The target is a DUF2958 domain-containing protein from Pseudomonadota. Its binding site combines a strand surface rich in aromatic and acidic side chains with neighboring loops and short helices. Against it we have a 90-residue minibinder, which makes contact through its first helix, its third helix and a loop.

Target sequence: MLLLTKEILKKLPPIYTNCEKENNQIKVIVKFFLPGSSASWYATEYDPVEKLFFGFANLGDDEMAELGYFSLEELKSIRHPSISSLKVERDKFWNSNTSLDDVINFRKR

Starting binder: GLSPEEESAEELLARLRRKLSNAIAKAVFRLHARIRKPDVTLRELDLIEAILEILYEIAVSPAAFAGIERALKRVEERREEVRRGRGGSQ

The two are predicted to dock like this:
Amino acid sequence: MLLLTKEILKKLPPIYTNCEKENNQIKVIVKFFLPGSSASWYATEYDPVEKLFFGFANLGDDEMAELGYFSLEELKSIRHPSISSLKVERDKFWNSNTSLDDVINFRKR
Amino acid sequence: GLSPEEESAEELLARLRRKLSNAIAKAVFRLHARIRKPDVTLRELDLIEAILEILYEIAVSPAAFAGIERALKRVEERREEVRRGRGGSQ
């Protein structure tokens, strides 16, 4: 599965576009997840030169979930620890109008 | 463990830690945006570096440390670019 389609790339603003916005003004454009786990990555912006996202990563423990950077190459490299054929996928049903505030407060997953 | 109406001391501390971590991540993100500006000055880069070092002292997660280290590396690269005269005069 492609993690980034042309449609998603068009929606993703350049990295740092949202740096002065409040979280309720920021849209989570795409969600990635690892099947067989609760790990999810929520991207608000992307730098296609460095292949670097900014967003929210929840690696399966809500208490440790946090805003930060993650790269396309990191997502492509991730495998389920027990089932190595399971790779990170893009959530095809994600609503790109979901606010970052809703995601970081666990109102939307 | 407590009822939905009650937040344990542990739950409160975890919530505050997450808020702090997210605030640090946003601060680092904003500083990184400033490092990239064509008009950044050596004085600004020195101030950003000092702020990043303070954030490093209070960070509590591997992702926060990694983000700050990334930003510090960018400060040094950017300082060299500015010294070469791309954005500086002196």
């Amino acid at each position: 599965m492609l993690l980034l389609t042309k449609e998603i790339l068009k929606k993703l603003p350049p990295i740092y576009t949202n740096c002065e916005k409040e979280n309720n003004q920021i849209k989570v454009i795409v969600k990635f997840f690892l099947p067989g786990s609760s790990a999810s990555w929520y991207a608000t912006e992307y730098d296609p030169v460095e292949k670097l996202f900014f967003g929210f990563a929840n690696l399966g423990d809500d208490e440790m979930a946090e805003l930060g950077y993650f790269s396309l190459e990191e997502l492509k490299s991730i495998r389920h620890p027990s089932i190595s054929s399971l790779k990170v996928e893009r959530d095809k049903f994600w609503n790109s109008n979901t606010s970052l505030d809703d995601v970081i407060n666990f109102r939307k997953r | 463990g407590l009822s939905p109406e009650e937040e344990s001391a542990e739950e409160l501390l975890a919530r505050l830690r997450r808020k702090l971590s997210n605030a640090i991540a946003k601060a680092v993100f904003r500083l990184h945006a400033r490092i990239r500006k064509p008009d950044v000055t050596l004085r600004e880069l020195d101030l950003i570096e000092a702020i990043l070092e303070i954030l490093y002292e209070i960070a509590v997660s591997p992702a926060a440390f990694a983000g700050i280290e990334r930003a510090l590396k960018r400060v040094e690269e950017r300082r060299e670019e500015v010294r070469r005269g791309r954005g500086g005069s002196q």

Every structure and outcome here comes from prediction, and no binding has been measured. I'll refer to the binder's residues by position, so a name like Y69 always means a target residue.

## Design 1: positions 22 and 25

We begin with N to F at position 22 and A to M at position 25, both in the first helix. The old residues rest on L67, and the asparagine also hydrogen-bonds to its backbone.

The predicted verdict is reduced binding, so we keep the starting design. The phenylalanine adds F56, E66 and I104, and the methionine reaches Y69. The backbone bond is gone, but the contacts alone don't explain the decline.

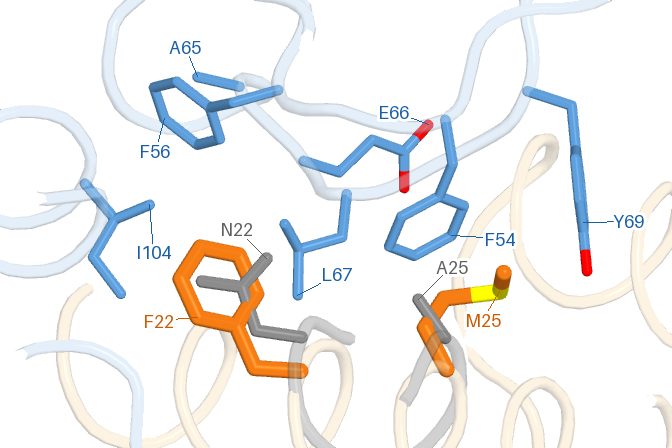
N to F at position 22 and A to M at position 25 near F56, L67 and Y69, with old side chains gray, new ones orange and target residues blue. In every panel, a dashed line is a polar contact in that particular model; some don't hold up in repeat predictions, and the text doesn't count them.

## Design 2: positions 21 and 26

Next come S to H at position 21 and K to R at position 26. The serine hydrogen-bonds to E66, while the lysine bonds to N23 and the K21 backbone and lies against L67.

These mutations severely compromise predicted affinity. No reliable pose emerges. Perhaps bulkier side chains cannot make the same bonds, but either swap could be responsible.

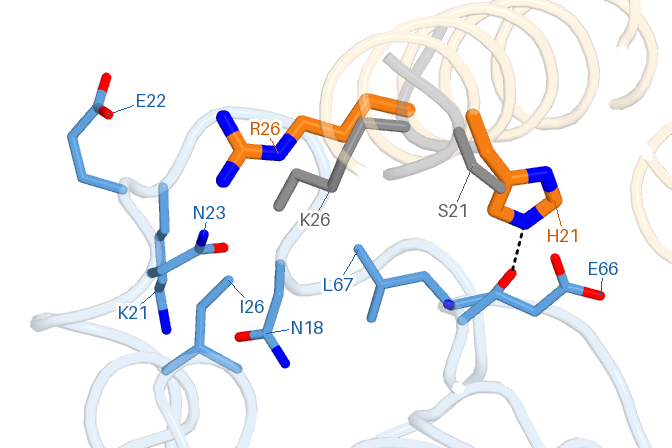
S to H at position 21 and K to R at position 26, with K21, N23, E66 and L67.

## Design 3: positions 29 and 61

Now we try F to L at position 29 and S to N at position 61, in the loop. The phenylalanine nestles among I15, Y16, C19, E45, F54 and Y69. The serine bonds to E66.

This variant is predicted to bind far worse. The asparagine keeps the E66 bond, but the leucine loses I15, E45 and Y69, suggesting that it underfills the pocket.

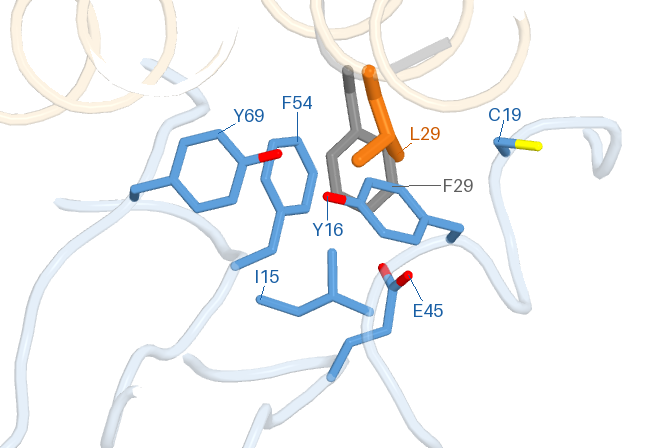
F to L at position 29, among Y16, E45, F54 and Y69.

## Design 4: positions 18 and 29

Here we have R to N at position 18, which lies against E63 and F106, and F to P at position 29, in that same pocket.

The change is expected to hurt binding badly, and no dependable pose appears. Proline is the natural suspect, since it removes the aromatic ring and tends to disrupt helices.

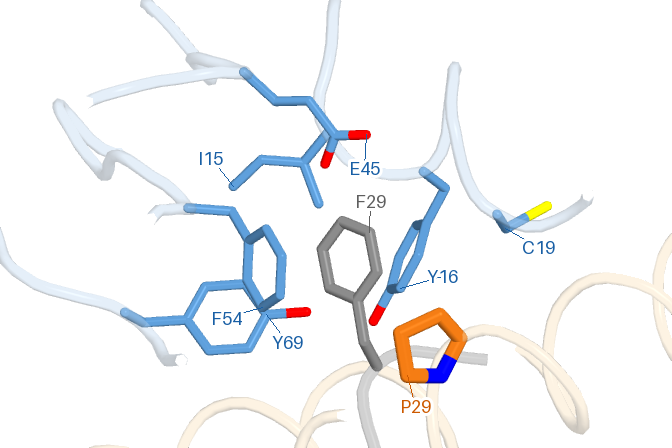
F to P at position 29, with Y16, C19, F54 and Y69.

## Design 5: positions 29 and 63

F to L at position 29 returns, alongside A to V at position 63, where the third helix touches E66.

The computed verdict is reduced binding. The valine adds G68, but the leucine sheds the same contacts as before. Two declines with different partners point toward the leucine.

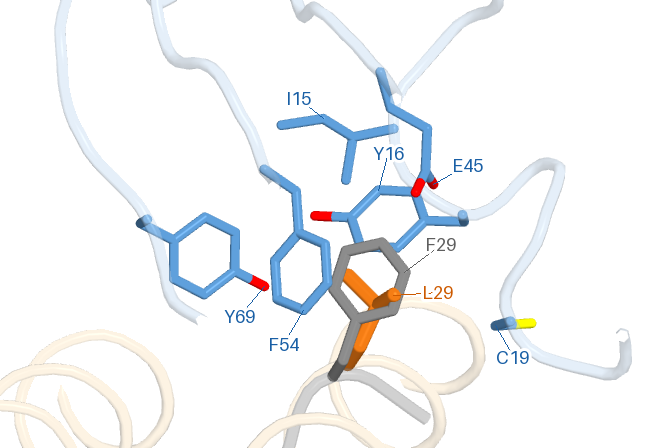
F to L at position 29, beside I15, E45 and Y69.

## Design 6: positions 32 and 70

Take H to G at position 32, which rests on Y16, and R to V at position 70, which rests on L52.

These mutations sharply compromise predicted affinity, leaving no trustworthy pose. Both shorten a contacting side chain, and glycine may also loosen the helix.

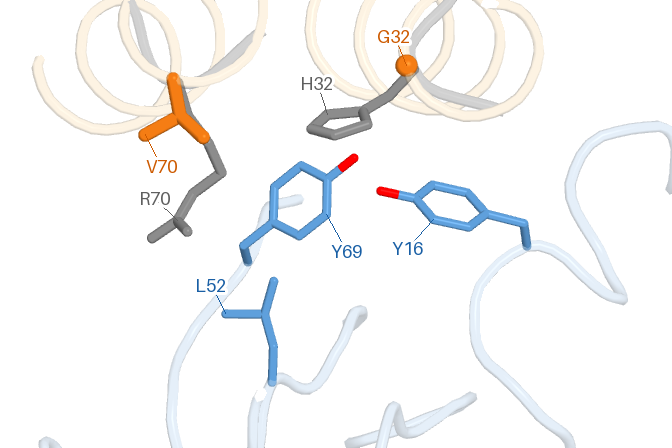
H to G at position 32 and R to V at position 70, laid onto the earlier pose near Y16, L52 and Y69.

## Design 7: positions 30 and 33

The swaps are R to K at position 30 and A to Q at position 33. The arginine touches C19 and bonds to its backbone, and the alanine sits against Y16 and C19.

The variant is modelled to bind far worse. The binder changes pose, with the lysine finding no lasting contact and the glutamine just grazing N23. Possibly glutamine is too large for the alanine's space.

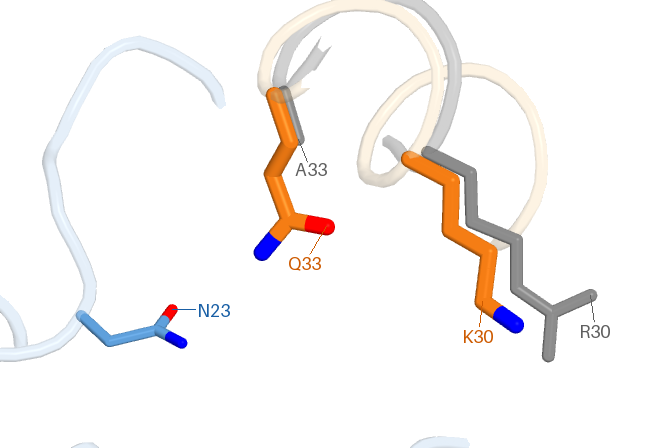
R to K at position 30 and A to Q at position 33 near N23, with the old binder laid onto the new pose.

## Design 8: positions 25 and 29

We pair A to M at position 25, over L67, with F to H at position 29, in the pocket lined by Y16, F54 and Y69.

The change is predicted to help binding, making this the best design so far. The methionine extends to Y69. The histidine gives up I15 but hydrogen-bonds to E45 and Y69. A polar ring plausibly suits this partly polar pocket, although the swaps share the credit.

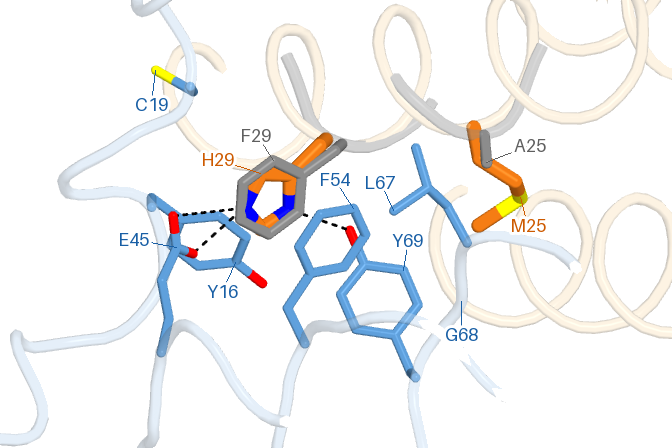
A to M at position 25 and F to H at position 29, with E45, L67 and Y69.

## Design 9: positions 18 and 30

On that background come R to Q at position 18 and R to Q at position 30. The first arginine touches F106. The second holds C19 and now forms a salt bridge with E20.

The predicted verdict is essentially unchanged binding, and we keep the arginines. Position 18 gains backbone bonds to D62 and A65, while position 30 keeps C19 but loses E20. These effects may cancel, or both may be small.

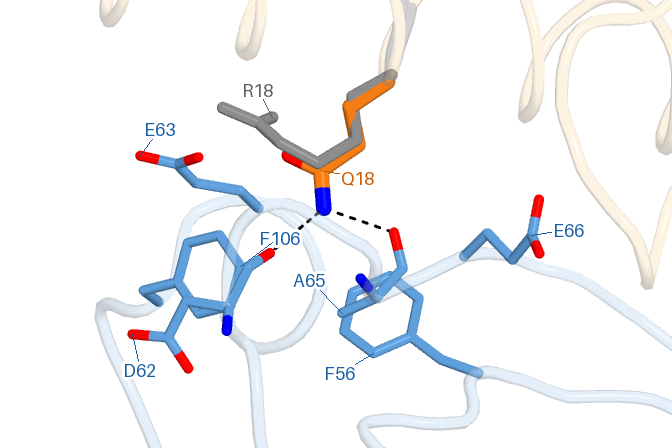
R to Q at position 18, with D62, A65 and F106.

## Design 10: positions 32 and 63

Next are H to M at position 32 and A to M at position 63. The histidine bonds to Y16 and touches Y69, and the alanine meets E66 through packing and a backbone bond.

These mutations boost predicted affinity, and both carry forward. Position 32 retains only its packing against Y16, while position 63 spreads over A57, E66 and G68. That broader coverage may outweigh the lost bonds.

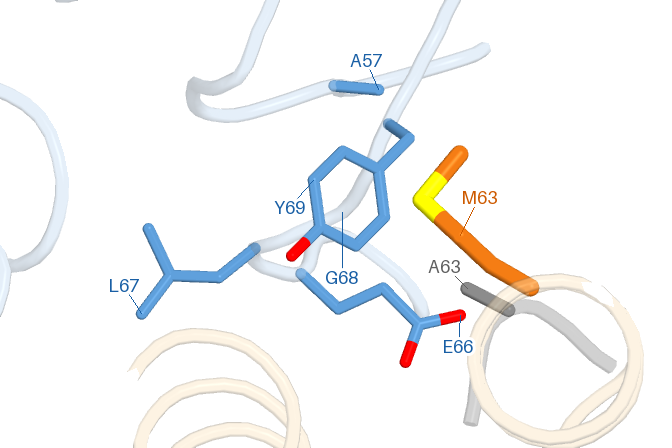
A to M at position 63, over A57, E66 and G68.

## Design 11: positions 30 and 70

Now consider R to V at position 30, which holds C19 and E20, and R to M at position 70, on L52.

The variant is expected to bind about as well, so neither swap stays. The valine merely touches C19, and the methionine covers L52 and Y69. The salt bridge looks dispensable.

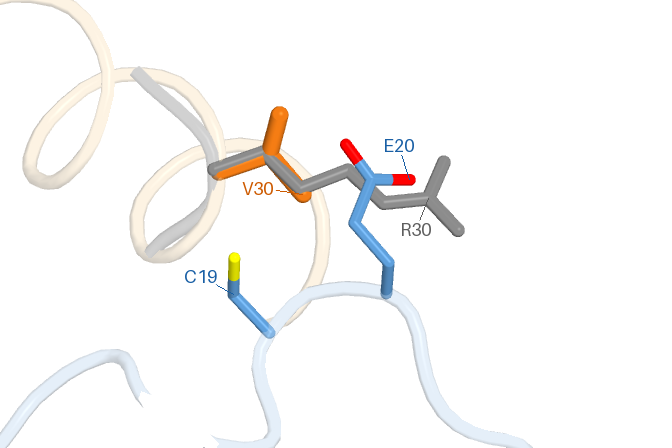
R to V at position 30, beside C19 and E20.

## Design 12: positions 29 and 67

We try H to F at position 29, which bonds to E45 and Y69, and G to K at position 67, where the third helix brushes Y69.

The change is predicted to hurt binding greatly, with no reliable pose. Phenylalanine cannot make those bonds, but the starting design accommodated it, so crowding by the lysine may contribute.

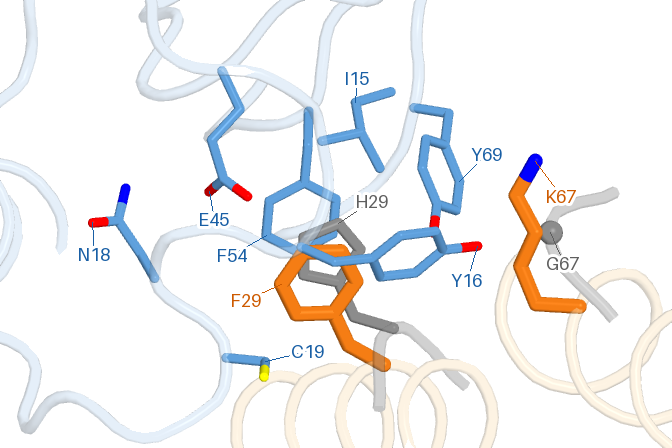
H to F at position 29 and G to K at position 67, with Y16, E45 and Y69.

## Design 13: positions 22 and 64

Here N to F at position 22, which bonds to the L67 backbone, joins A to Q at position 64, which scarcely reaches E66.

The computed verdict is improved binding, and this becomes the best design so far. The phenylalanine settles against F56, L67 and I104, and the glutamine bonds to E66. Elsewhere, position 18 gains a backbone bond to I104, while position 26 loses its bond to K21. The same phenylalanine was part of a decline in design 1, so either context matters or the glutamine supplies the gain.

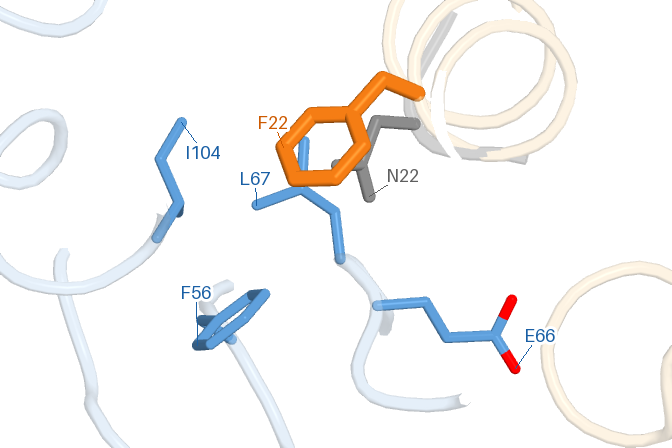
N to F at position 22, against F56, L67 and I104.

## Design 14: positions 61 and 67

Take S to P at position 61, which bonds to E66, and G to V at position 67, at the edge of Y69.

These mutations compromise predicted affinity. Proline loses the bond, and although valine meets Y69, position 63 loses G68 and position 70 loses L52. The third helix may be nudged out of place.

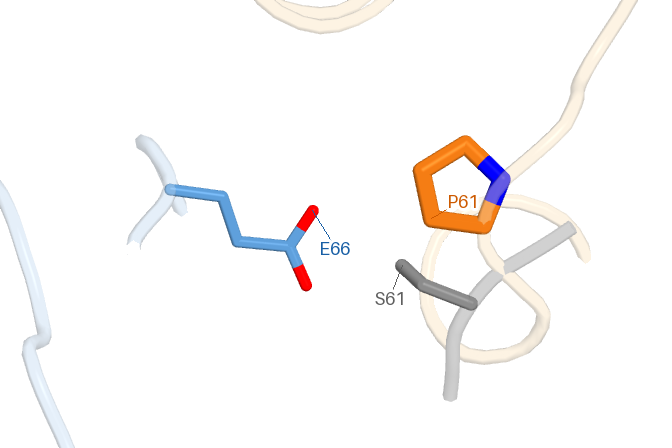
S to P at position 61, beside E66.

## Design 15: positions 61 and 70

The swaps are S to T at position 61, the E66 partner, and R to K at position 70, now spanning L52 and Y69.

The variant is predicted to bind about as well and is set aside. Threonine preserves the hydroxyl and the bond, and lysine still reaches L52, which may be enough.

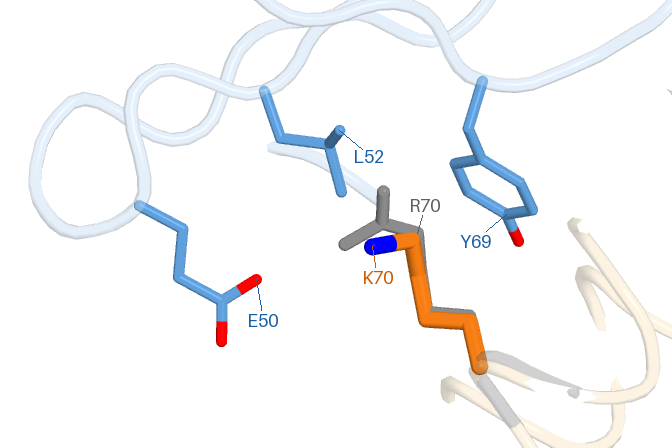
R to K at position 70, near L52 and Y69.

## Design 16: positions 25 and 60

We turn to M to Q at position 25, on L67 and Y69, and V to I at position 60, a loop residue without lasting target contact.

The change is neutral for predicted binding and isn't kept. Glutamine trades Y69 for a bond to the L67 backbone, apparently an even exchange, and isoleucine stays clear of the target.

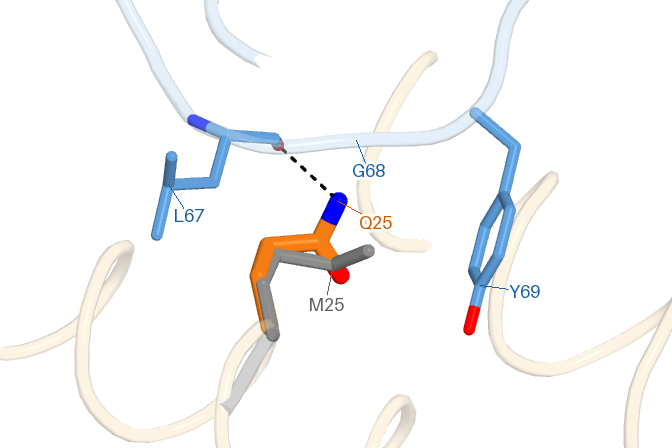
M to Q at position 25, with L67 and Y69.

## Design 17: positions 36 and 70

Here are R to K at position 36, on Y16, and R to H at position 70, on L52 and Y69.

The predicted verdict is little change in binding, so the arginines remain. Lysine keeps Y16 and histidine keeps L52, suggesting that neither contact specifically needs arginine.

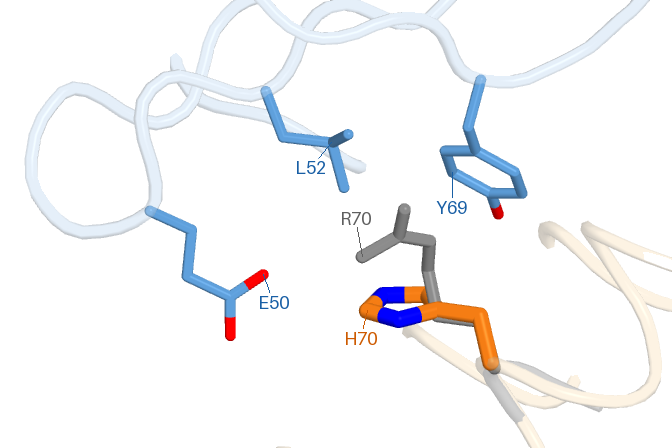
R to H at position 70, near L52 and Y69.

## What the target wants

The overall best is design 13, with a confidently modelled interface and predicted binding far better than at the start. It carries F at position 22, H at 29, Q at 64 and M at 25, 32 and 63.

Final binder: GLSPEEESAEELLARLRRKLSFAIMKAVHRLMARIRKPDVTLRELDLIEAILEILYEIAVSPMQFAGIERALKRVEERREEVRRGRGGSQ

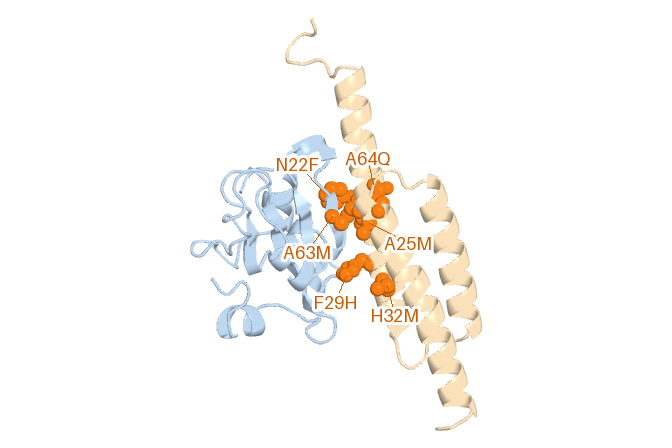
The final complex, with the target pale blue, the binder pale orange and side chains that differ from the start as orange spheres.

The predictions favor an aromatic ring at position 29, particularly a histidine that bonds to E45 and Y69. Around it, they favor hydrophobic coverage of F56, L67 and I104 from position 22, of Y16 from position 32, and of E66 and G68 from position 63. Polar partners for E66 sit at positions 21, 61 and 64, and lysine at position 26 bonds to N23. Positions 18, 25, 30, 36 and 70 accept some variety.

They disfavor leucine or proline at position 29, proline at 61, glycine at 32, and added bulk at 21, 26, 33 or 67. Because every swap came with a partner, each of these preferences remains an inference.